# Recognizing a mixed hydrophobic and polar surface on HPr

A surface that sets hydrocarbon beside charge poses two problems at once. A binder must shield the nonpolar groups from water, yet give any polar group it covers a substitute for the water that is lost. The site considered here, on the bacterial phosphocarrier protein HPr, is such a surface, and its partner is a helical minibinder of 69 residues. Every structure and outcome below is computed, and none is measured.

Target sequence: MHKKTIMLNSDEGLHARPAAKFVQKANKYQSEIEIEFCGSRVNGKSIIGIMSLGAYPGENITIMANGVDEKKAVEDLINFLQSGYKEI

Starting binder: SMEEKKAVEAVKNGDIEGHLKIIKGLNLEQILDVFDTLVGMLLESDDPELSKALEEGTVKAFKLIMARS

On the target, I47, I48 and M51 form a hydrophobic patch beside S52. A more polar stretch runs from H15, in a loop, through the helical residues A16, R17, A20, K21 and Q24.

The starting binder covers the patch with F35 from helix 3 and F62 from helix 4. It meets the polar stretch with L42 and L43 of helix 3, S45 of the following loop, and S51, E55 and T58 of helix 4. Each mutant is compared with the parent, meaning the best design so far.

## F35E and S45V

Changing F to E at position 35 and S to V at position 45 is predicted to be strongly deleterious. In the parent, F35 lies against target I47, I48 and M51, while S45 makes a backbone hydrogen bond to target R17. The mutant cannot be placed reliably on HPr. Burying a carboxylate among hydrocarbons is a likely cost, though the loop change may contribute.

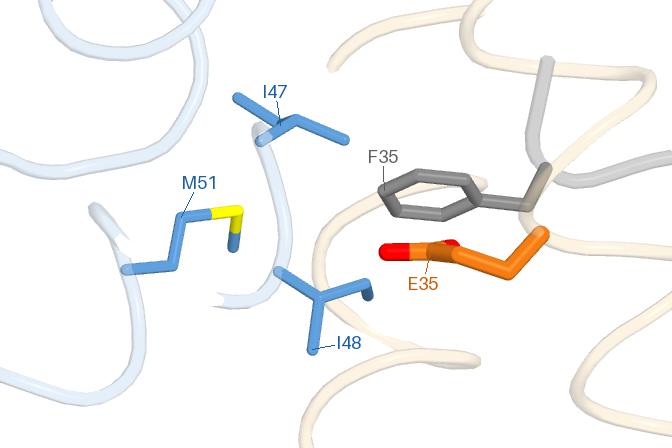
F to E at binder position 35 near target I47, I48 and M51, with the old side chain gray, the new one orange and target residues blue. In every panel, a dashed line is a polar contact in that particular model; only those that persist from model to model count as bonds in the text.

## F35R and L42M

With F to R at position 35 and L to M at position 42, computed binding goes down sharply. The parent's L42 rests on target A16 and R17, so both parts of the site are affected, and no dependable pose emerges. A positive charge may suit the hydrophobic patch as poorly as a negative one, but neither is tested alone.

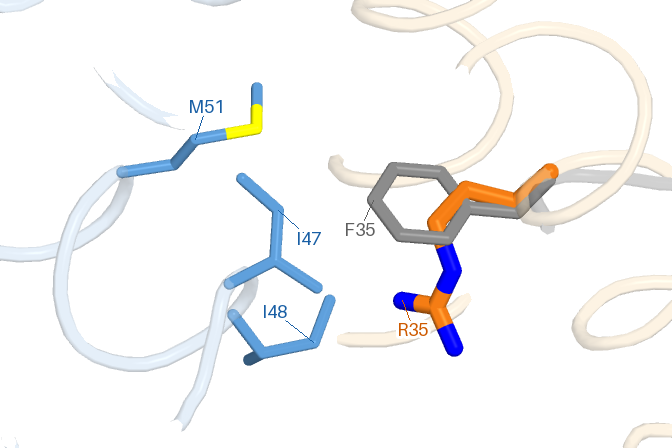
F to R at binder position 35, overlaid on the parent's pose, with target I47, I48 and M51.

## S51D and I65M

The mutant with S to D at position 51 and I to M at position 65 scores below the parent. Binder S51 originally hydrogen-bonds to target R17, and I65 grazes target I48. Aspartate might be expected to pair with arginine, but the mutant's placement is too uncertain to show such a pair or explain the decline.

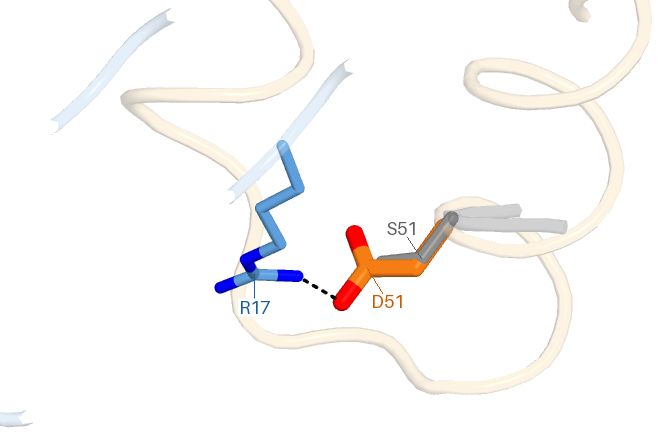
S to D at binder position 51, beside target R17.

## D36Y

A single change, D to Y at position 36, sends computed binding up by a wide margin. The aspartate, on helix 3, has no lasting contact with HPr, whereas the tyrosine packs against target I47. The ring probably extends the hydrophobic cover provided by neighboring F35, and removing a charge near the patch may also help. This mutant becomes the parent.

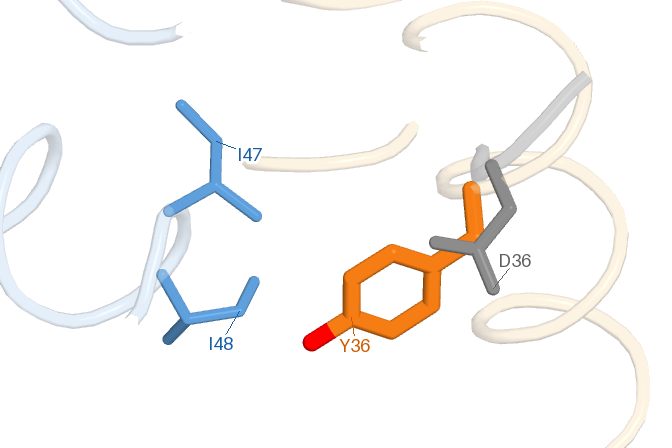
D to Y at binder position 36, with target I47 and I48.

## V39T, L42A and L43Y

Together, V to T at position 39, L to A at position 42 and L to Y at position 43 score far below the parent. Beforehand, V39 brushes target A20, L42 covers target A16 and R17, and L43 meets target A20 and K21. Afterward, the pose is unresolved. Shrinking one leucine while enlarging the next could spoil the fit of helix 3.

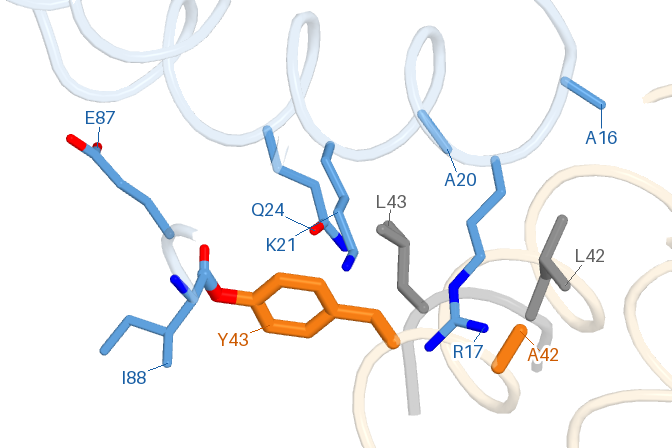
L to Y at binder position 43 and L to A at 42, near target A16, R17, A20, K21 and Q24.

## L42V, S45M and V59I

Combining L to V at position 42, S to M at position 45 and V to I at position 59 is predicted to be highly deleterious. The parent's L42 and S45 both make backbone hydrogen bonds to target R17, while V59 has no persistent target partner. New side chains could disturb that backbone geometry, but there is no trustworthy complex to confirm it.

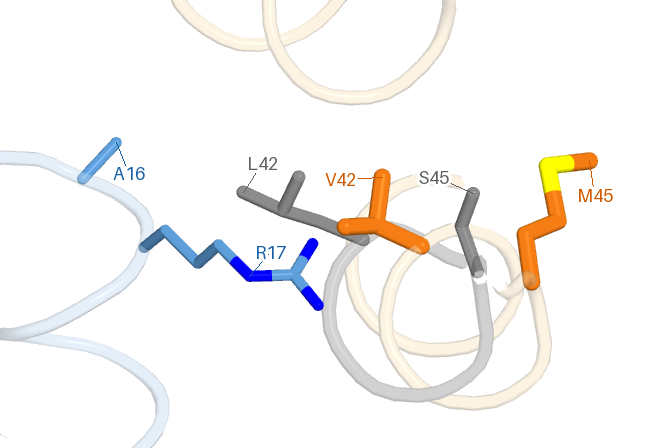
L to V at binder position 42 and S to M at 45, overlaid on the parent's pose, with target A16 and R17.

## L43P and F62V

Computed binding falls steeply with L to P at position 43 and F to V at position 62. The parent's F62 spans target I48, M51 and S52, a reach that valine probably lacks. Proline, having no amide hydrogen, may also distort helix 3 opposite target A20 and K21. Either could explain why the mutant finds no clear pose.

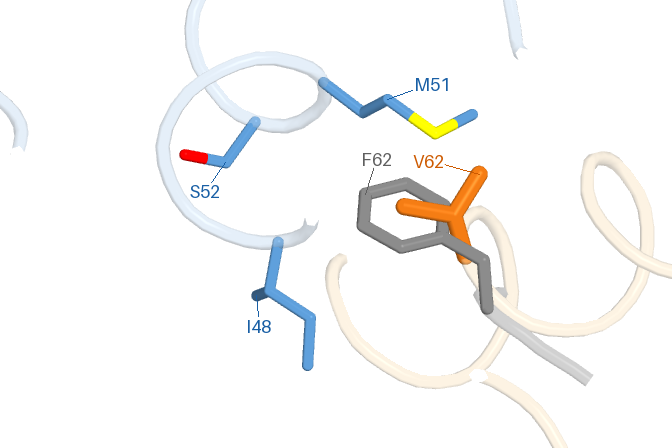
F to V at binder position 62, with target I48, M51 and S52.

## T58I and M66I

Changing T to I at position 58 and M to I at position 66 is predicted to be beneficial. T58 only skims target A16 in this parent, whereas I58 packs against target M51. Binder residue 66 stays marginal to target I48 and S52. Added nonpolar contact at 58 is therefore the likelier cause, although the changes are not separated.

Elsewhere, binder V39 settles on target I47 and E55 gains a salt bridge to target R17. E55 loses its packing and hydrogen bond with target A16, and S45 its bond to target R17. Both changes are carried forward.

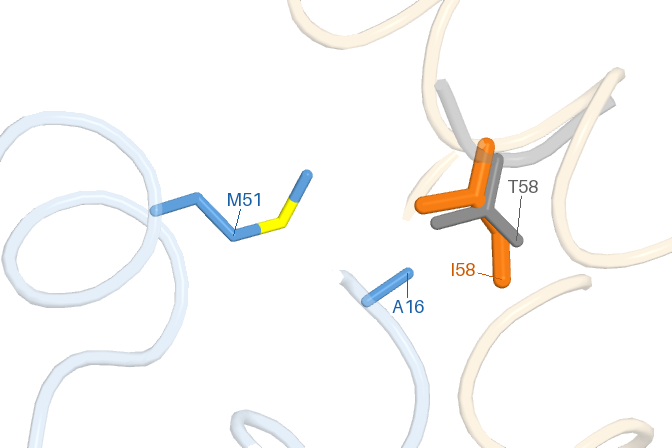
T to I at binder position 58, with target A16 and M51.

## Y36I

The mutant with Y to I at position 36 is far inferior by the score. Isoleucine scarcely reaches target I47, on which tyrosine rests. Binder V39 also loses its packing there, and E55 its hydrogen bond to target H15. Hydrophobicity alone seems insufficient at position 36, where the ring's length and flat face probably matter. Y36 stays.

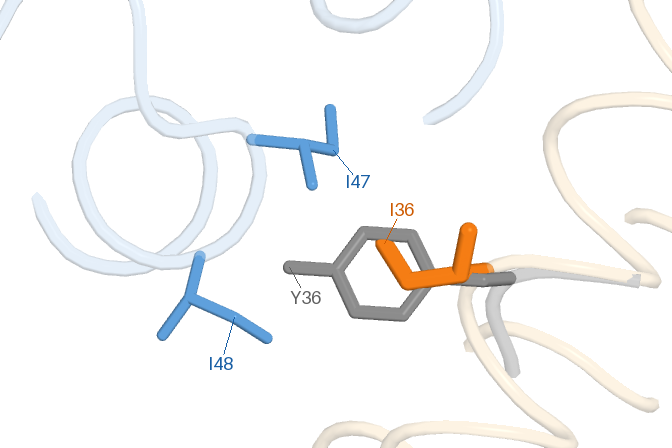
Y to I at binder position 36, with target I47 and I48.

## Y36F, L42Q and L43P

With Y to F at position 36, L to Q at position 42 and L to P at position 43, the mutant scores far below the parent. Its contacts cannot be assigned. Phenylalanine retains a ring for target I47, so suspicion falls more on replacing the leucines that cover the target helix from A16 to Q24.

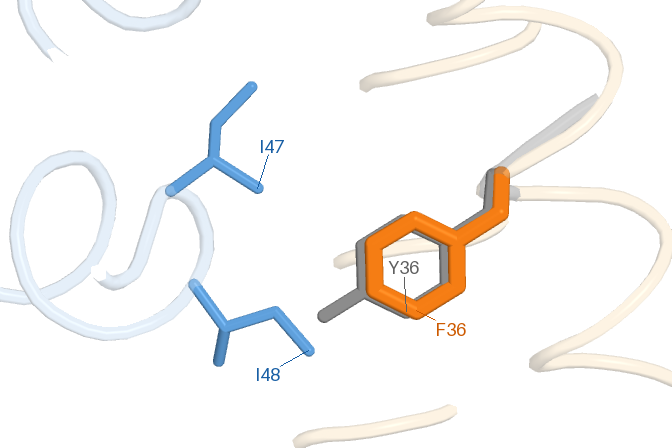
Y to F at binder position 36, overlaid on the parent's pose, with target I47 and I48.

## F35S and L42I

F to S at position 35, paired with L to I at position 42, is predicted to be severely deleterious. No convincing complex results. Serine is presumably too small and polar to replace the ring over target I47, I48 and M51, and isoleucine's different branching may fit less well against target A16 and R17.

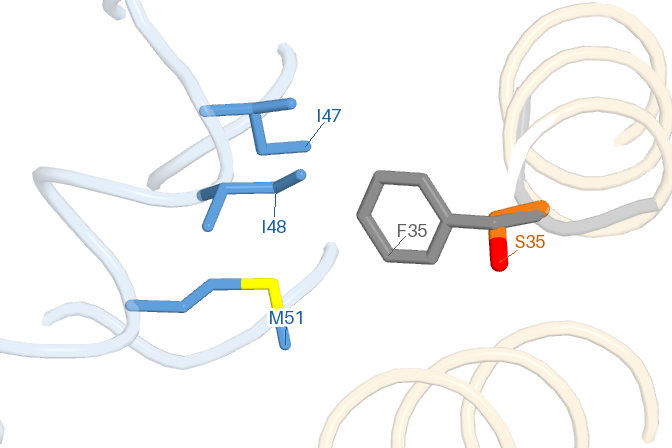
F to S at binder position 35, overlaid on the parent's pose, with target I47, I48 and M51.

## L32A, E55Y and I58Q

Changing L to A at position 32, E to Y at position 55 and I to Q at position 58 drives computed binding far down. In the parent, L32 grazes target I48, E55 bonds to target H15 and R17, and I58 contacts target M51. The mutant has no settled pose, plausibly because it gives up charge pairing and nonpolar packing together.

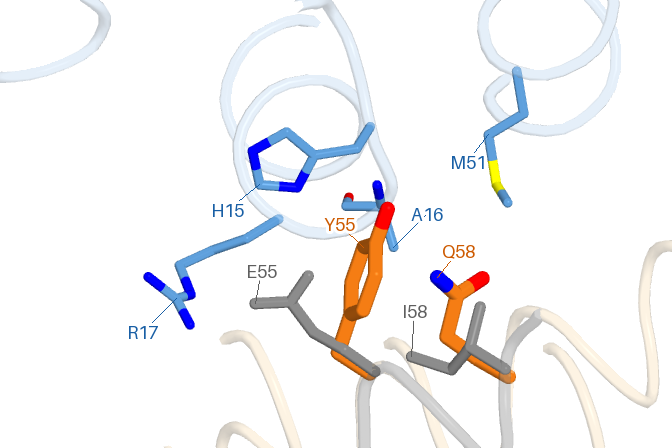
E to Y at binder position 55 and I to Q at 58, overlaid on the parent's pose, with target H15, A16, R17 and M51.

## L43A and E55K

The combination of L to A at position 43 and E to K at position 55 is much inferior by the score. Its binding geometry is uncertain. Alanine is unlikely to match leucine's reach across target A20, K21 and Q24, and lysine would put a positive charge near target R17, where glutamate supplies a negative one.

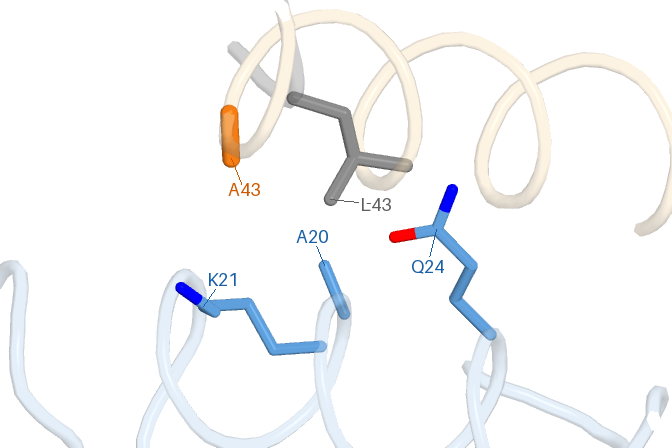
L to A at binder position 43, with target A20, K21 and Q24.

## S51N

S to N at position 51 is predicted to be neutral. Serine makes only glancing contact with target R17 in this parent, as does asparagine in the mutant. Binder E55 gains packing on target A16 but loses its salt bridge. Position 51 appears to tolerate another small, uncharged polar group, and the parent is retained.

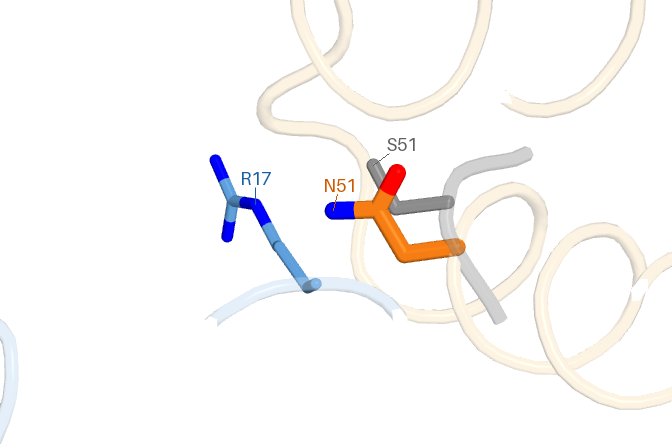
S to N at binder position 51, beside target R17.

## F62H and I66M

With F to H at position 62 and I to M at position 66, computed binding is about unchanged. Histidine preserves the packing on target I48, M51 and S52 and adds hydrogen bonds to S52 and the backbone of I48. Binder residue 66 remains peripheral, while Y36 gains contact with target I48 and E55 with target A16. The new bonds may only repay the cost of taking a polar ring out of water, or the change at 66 may offset them. The parent stands.

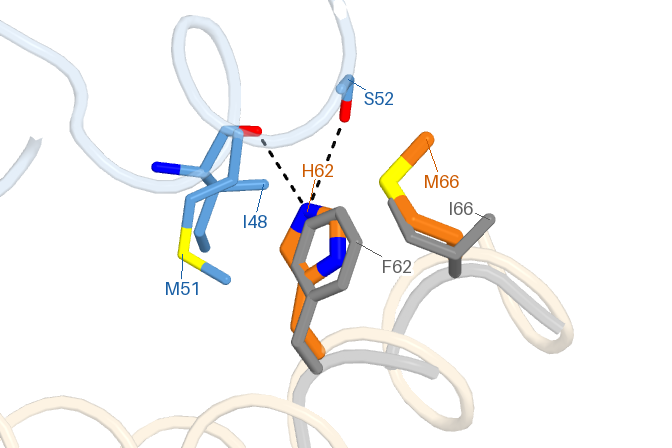
F to H at binder position 62 and I to M at 66, with target I48, M51 and S52.

## Y36F and L43P

The mutant bearing Y to F at position 36 and L to P at position 43 scores far below the parent. It lacks a reliable pose, like the other mutants with P43. Disruption of helix 3 where L43 meets target A20, K21 and Q24 is a reasonable inference. Whether the ring on target I47 needs its hydroxyl remains unknown.

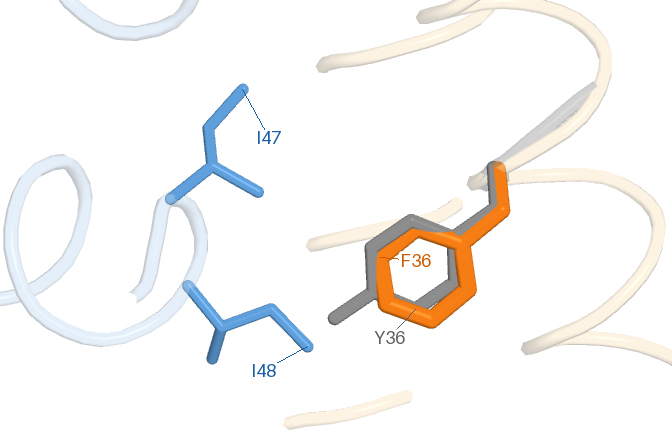
Y to F at binder position 36, superimposed on the parent's pose, near target I47 and I48.

## V39I, F62R and I66L

Computed binding drops greatly after V to I at position 39, F to R at position 62 and I to L at position 66. The parent's V39 sits on target I47, F62 covers target I48, M51 and S52, and I66 lies at the margin. The mutant's contacts are indeterminate. A flexible cation probably replaces the ring poorly, though crowding at 39 is also possible.

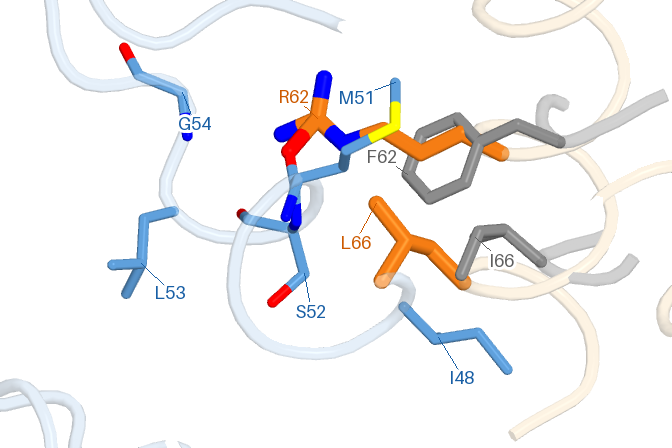
F to R at binder position 62 and I to L at 66, near target I48, M51 and S52.

## E4K, K6E and F62H

The mutant with E to K at position 4, K to E at position 6 and F to H at position 62 is superior by the score. H62 again keeps the ring's packing while hydrogen-bonding to target S52 and the backbone of target I48. Binder L42 regains its backbone bond to target R17, and E55 loses its salt bridge.

Positions 4 and 6, on helix 1, have no steady contact with HPr before or after. Because the same histidine bonds appear in an earlier neutral mutant, they do not by themselves explain the gain. Keeping I66 or swapping the charges may matter. All three changes pass into the new parent.

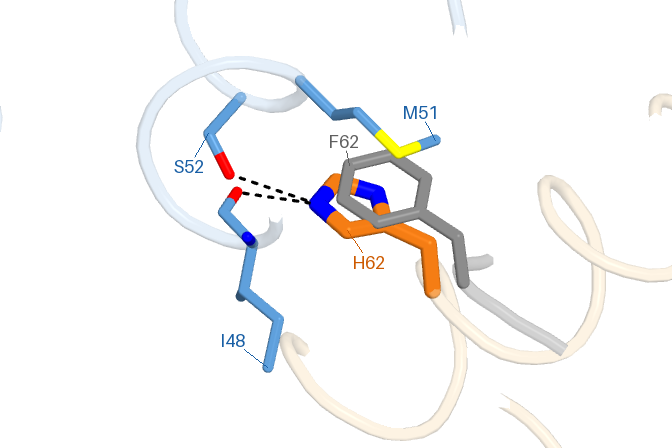
F to H at binder position 62, with target I48, M51 and S52.

## L42Y and S45W

L to Y at position 42 with S to W at position 45 is predicted to be strongly deleterious. Both original residues make backbone hydrogen bonds to target R17, and L42 also lies against it and target A16. The mutant has no well-defined pose, perhaps because large rings crowd this junction of helix and loop.

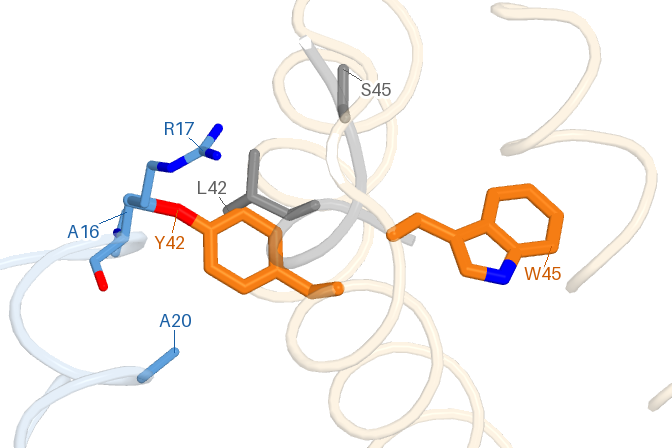
L to Y at binder position 42 and S to W at 45, with target A16, R17 and A20.

## The resulting design and what HPr favors

The best design scores far above the start. It carries E to K at position 4, K to E at 6, D to Y at 36, T to I at 58, F to H at 62 and M to I at 66.

Final binder: SMEKKEAVEAVKNGDIEGHLKIIKGLNLEQILDVFYTLVGMLLESDDPELSKALEEGIVKAHKLIIARS

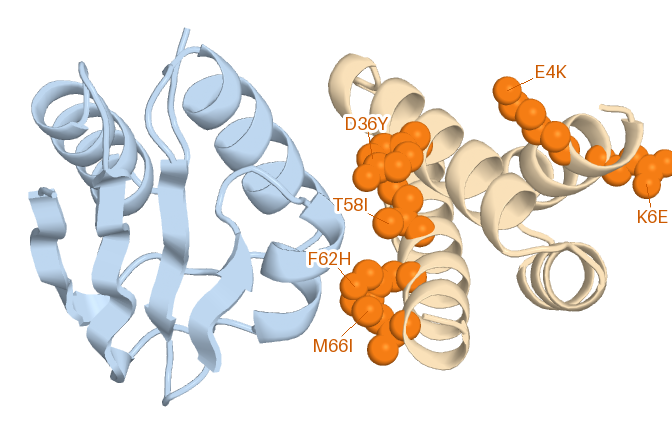
The final complex, with HPr pale blue, the binder pale orange and side chains that differ from the start as orange spheres.

The predictions favor broad, largely nonpolar coverage of target I47, I48 and M51. In the confidently modelled final complex, this comes from binder F35, Y36, V39, I58, H62 and I65. The evidence is clearest at 36, where tyrosine outperforms both aspartate and isoleucine as a single change. Position 62 appears to suit a ring, either phenylalanine or a histidine that can also bond to target S52 and the nearby backbone.

Along the polar stretch, the predictions favor keeping leucines at binder positions 42 and 43, over target A16 and A20, and glutamate at 55, beside target H15. Target R17 is held by the binder's backbone at 42 and 45 and by a small polar residue at 51.

They disfavor charge or a small side chain at 35 and 62, proline at 43, reshaping of the leucine pair, added bulk at 45 and loss of the carboxylate at 55. These cautions come from mutants with several changes, so each is an inference about an individual position.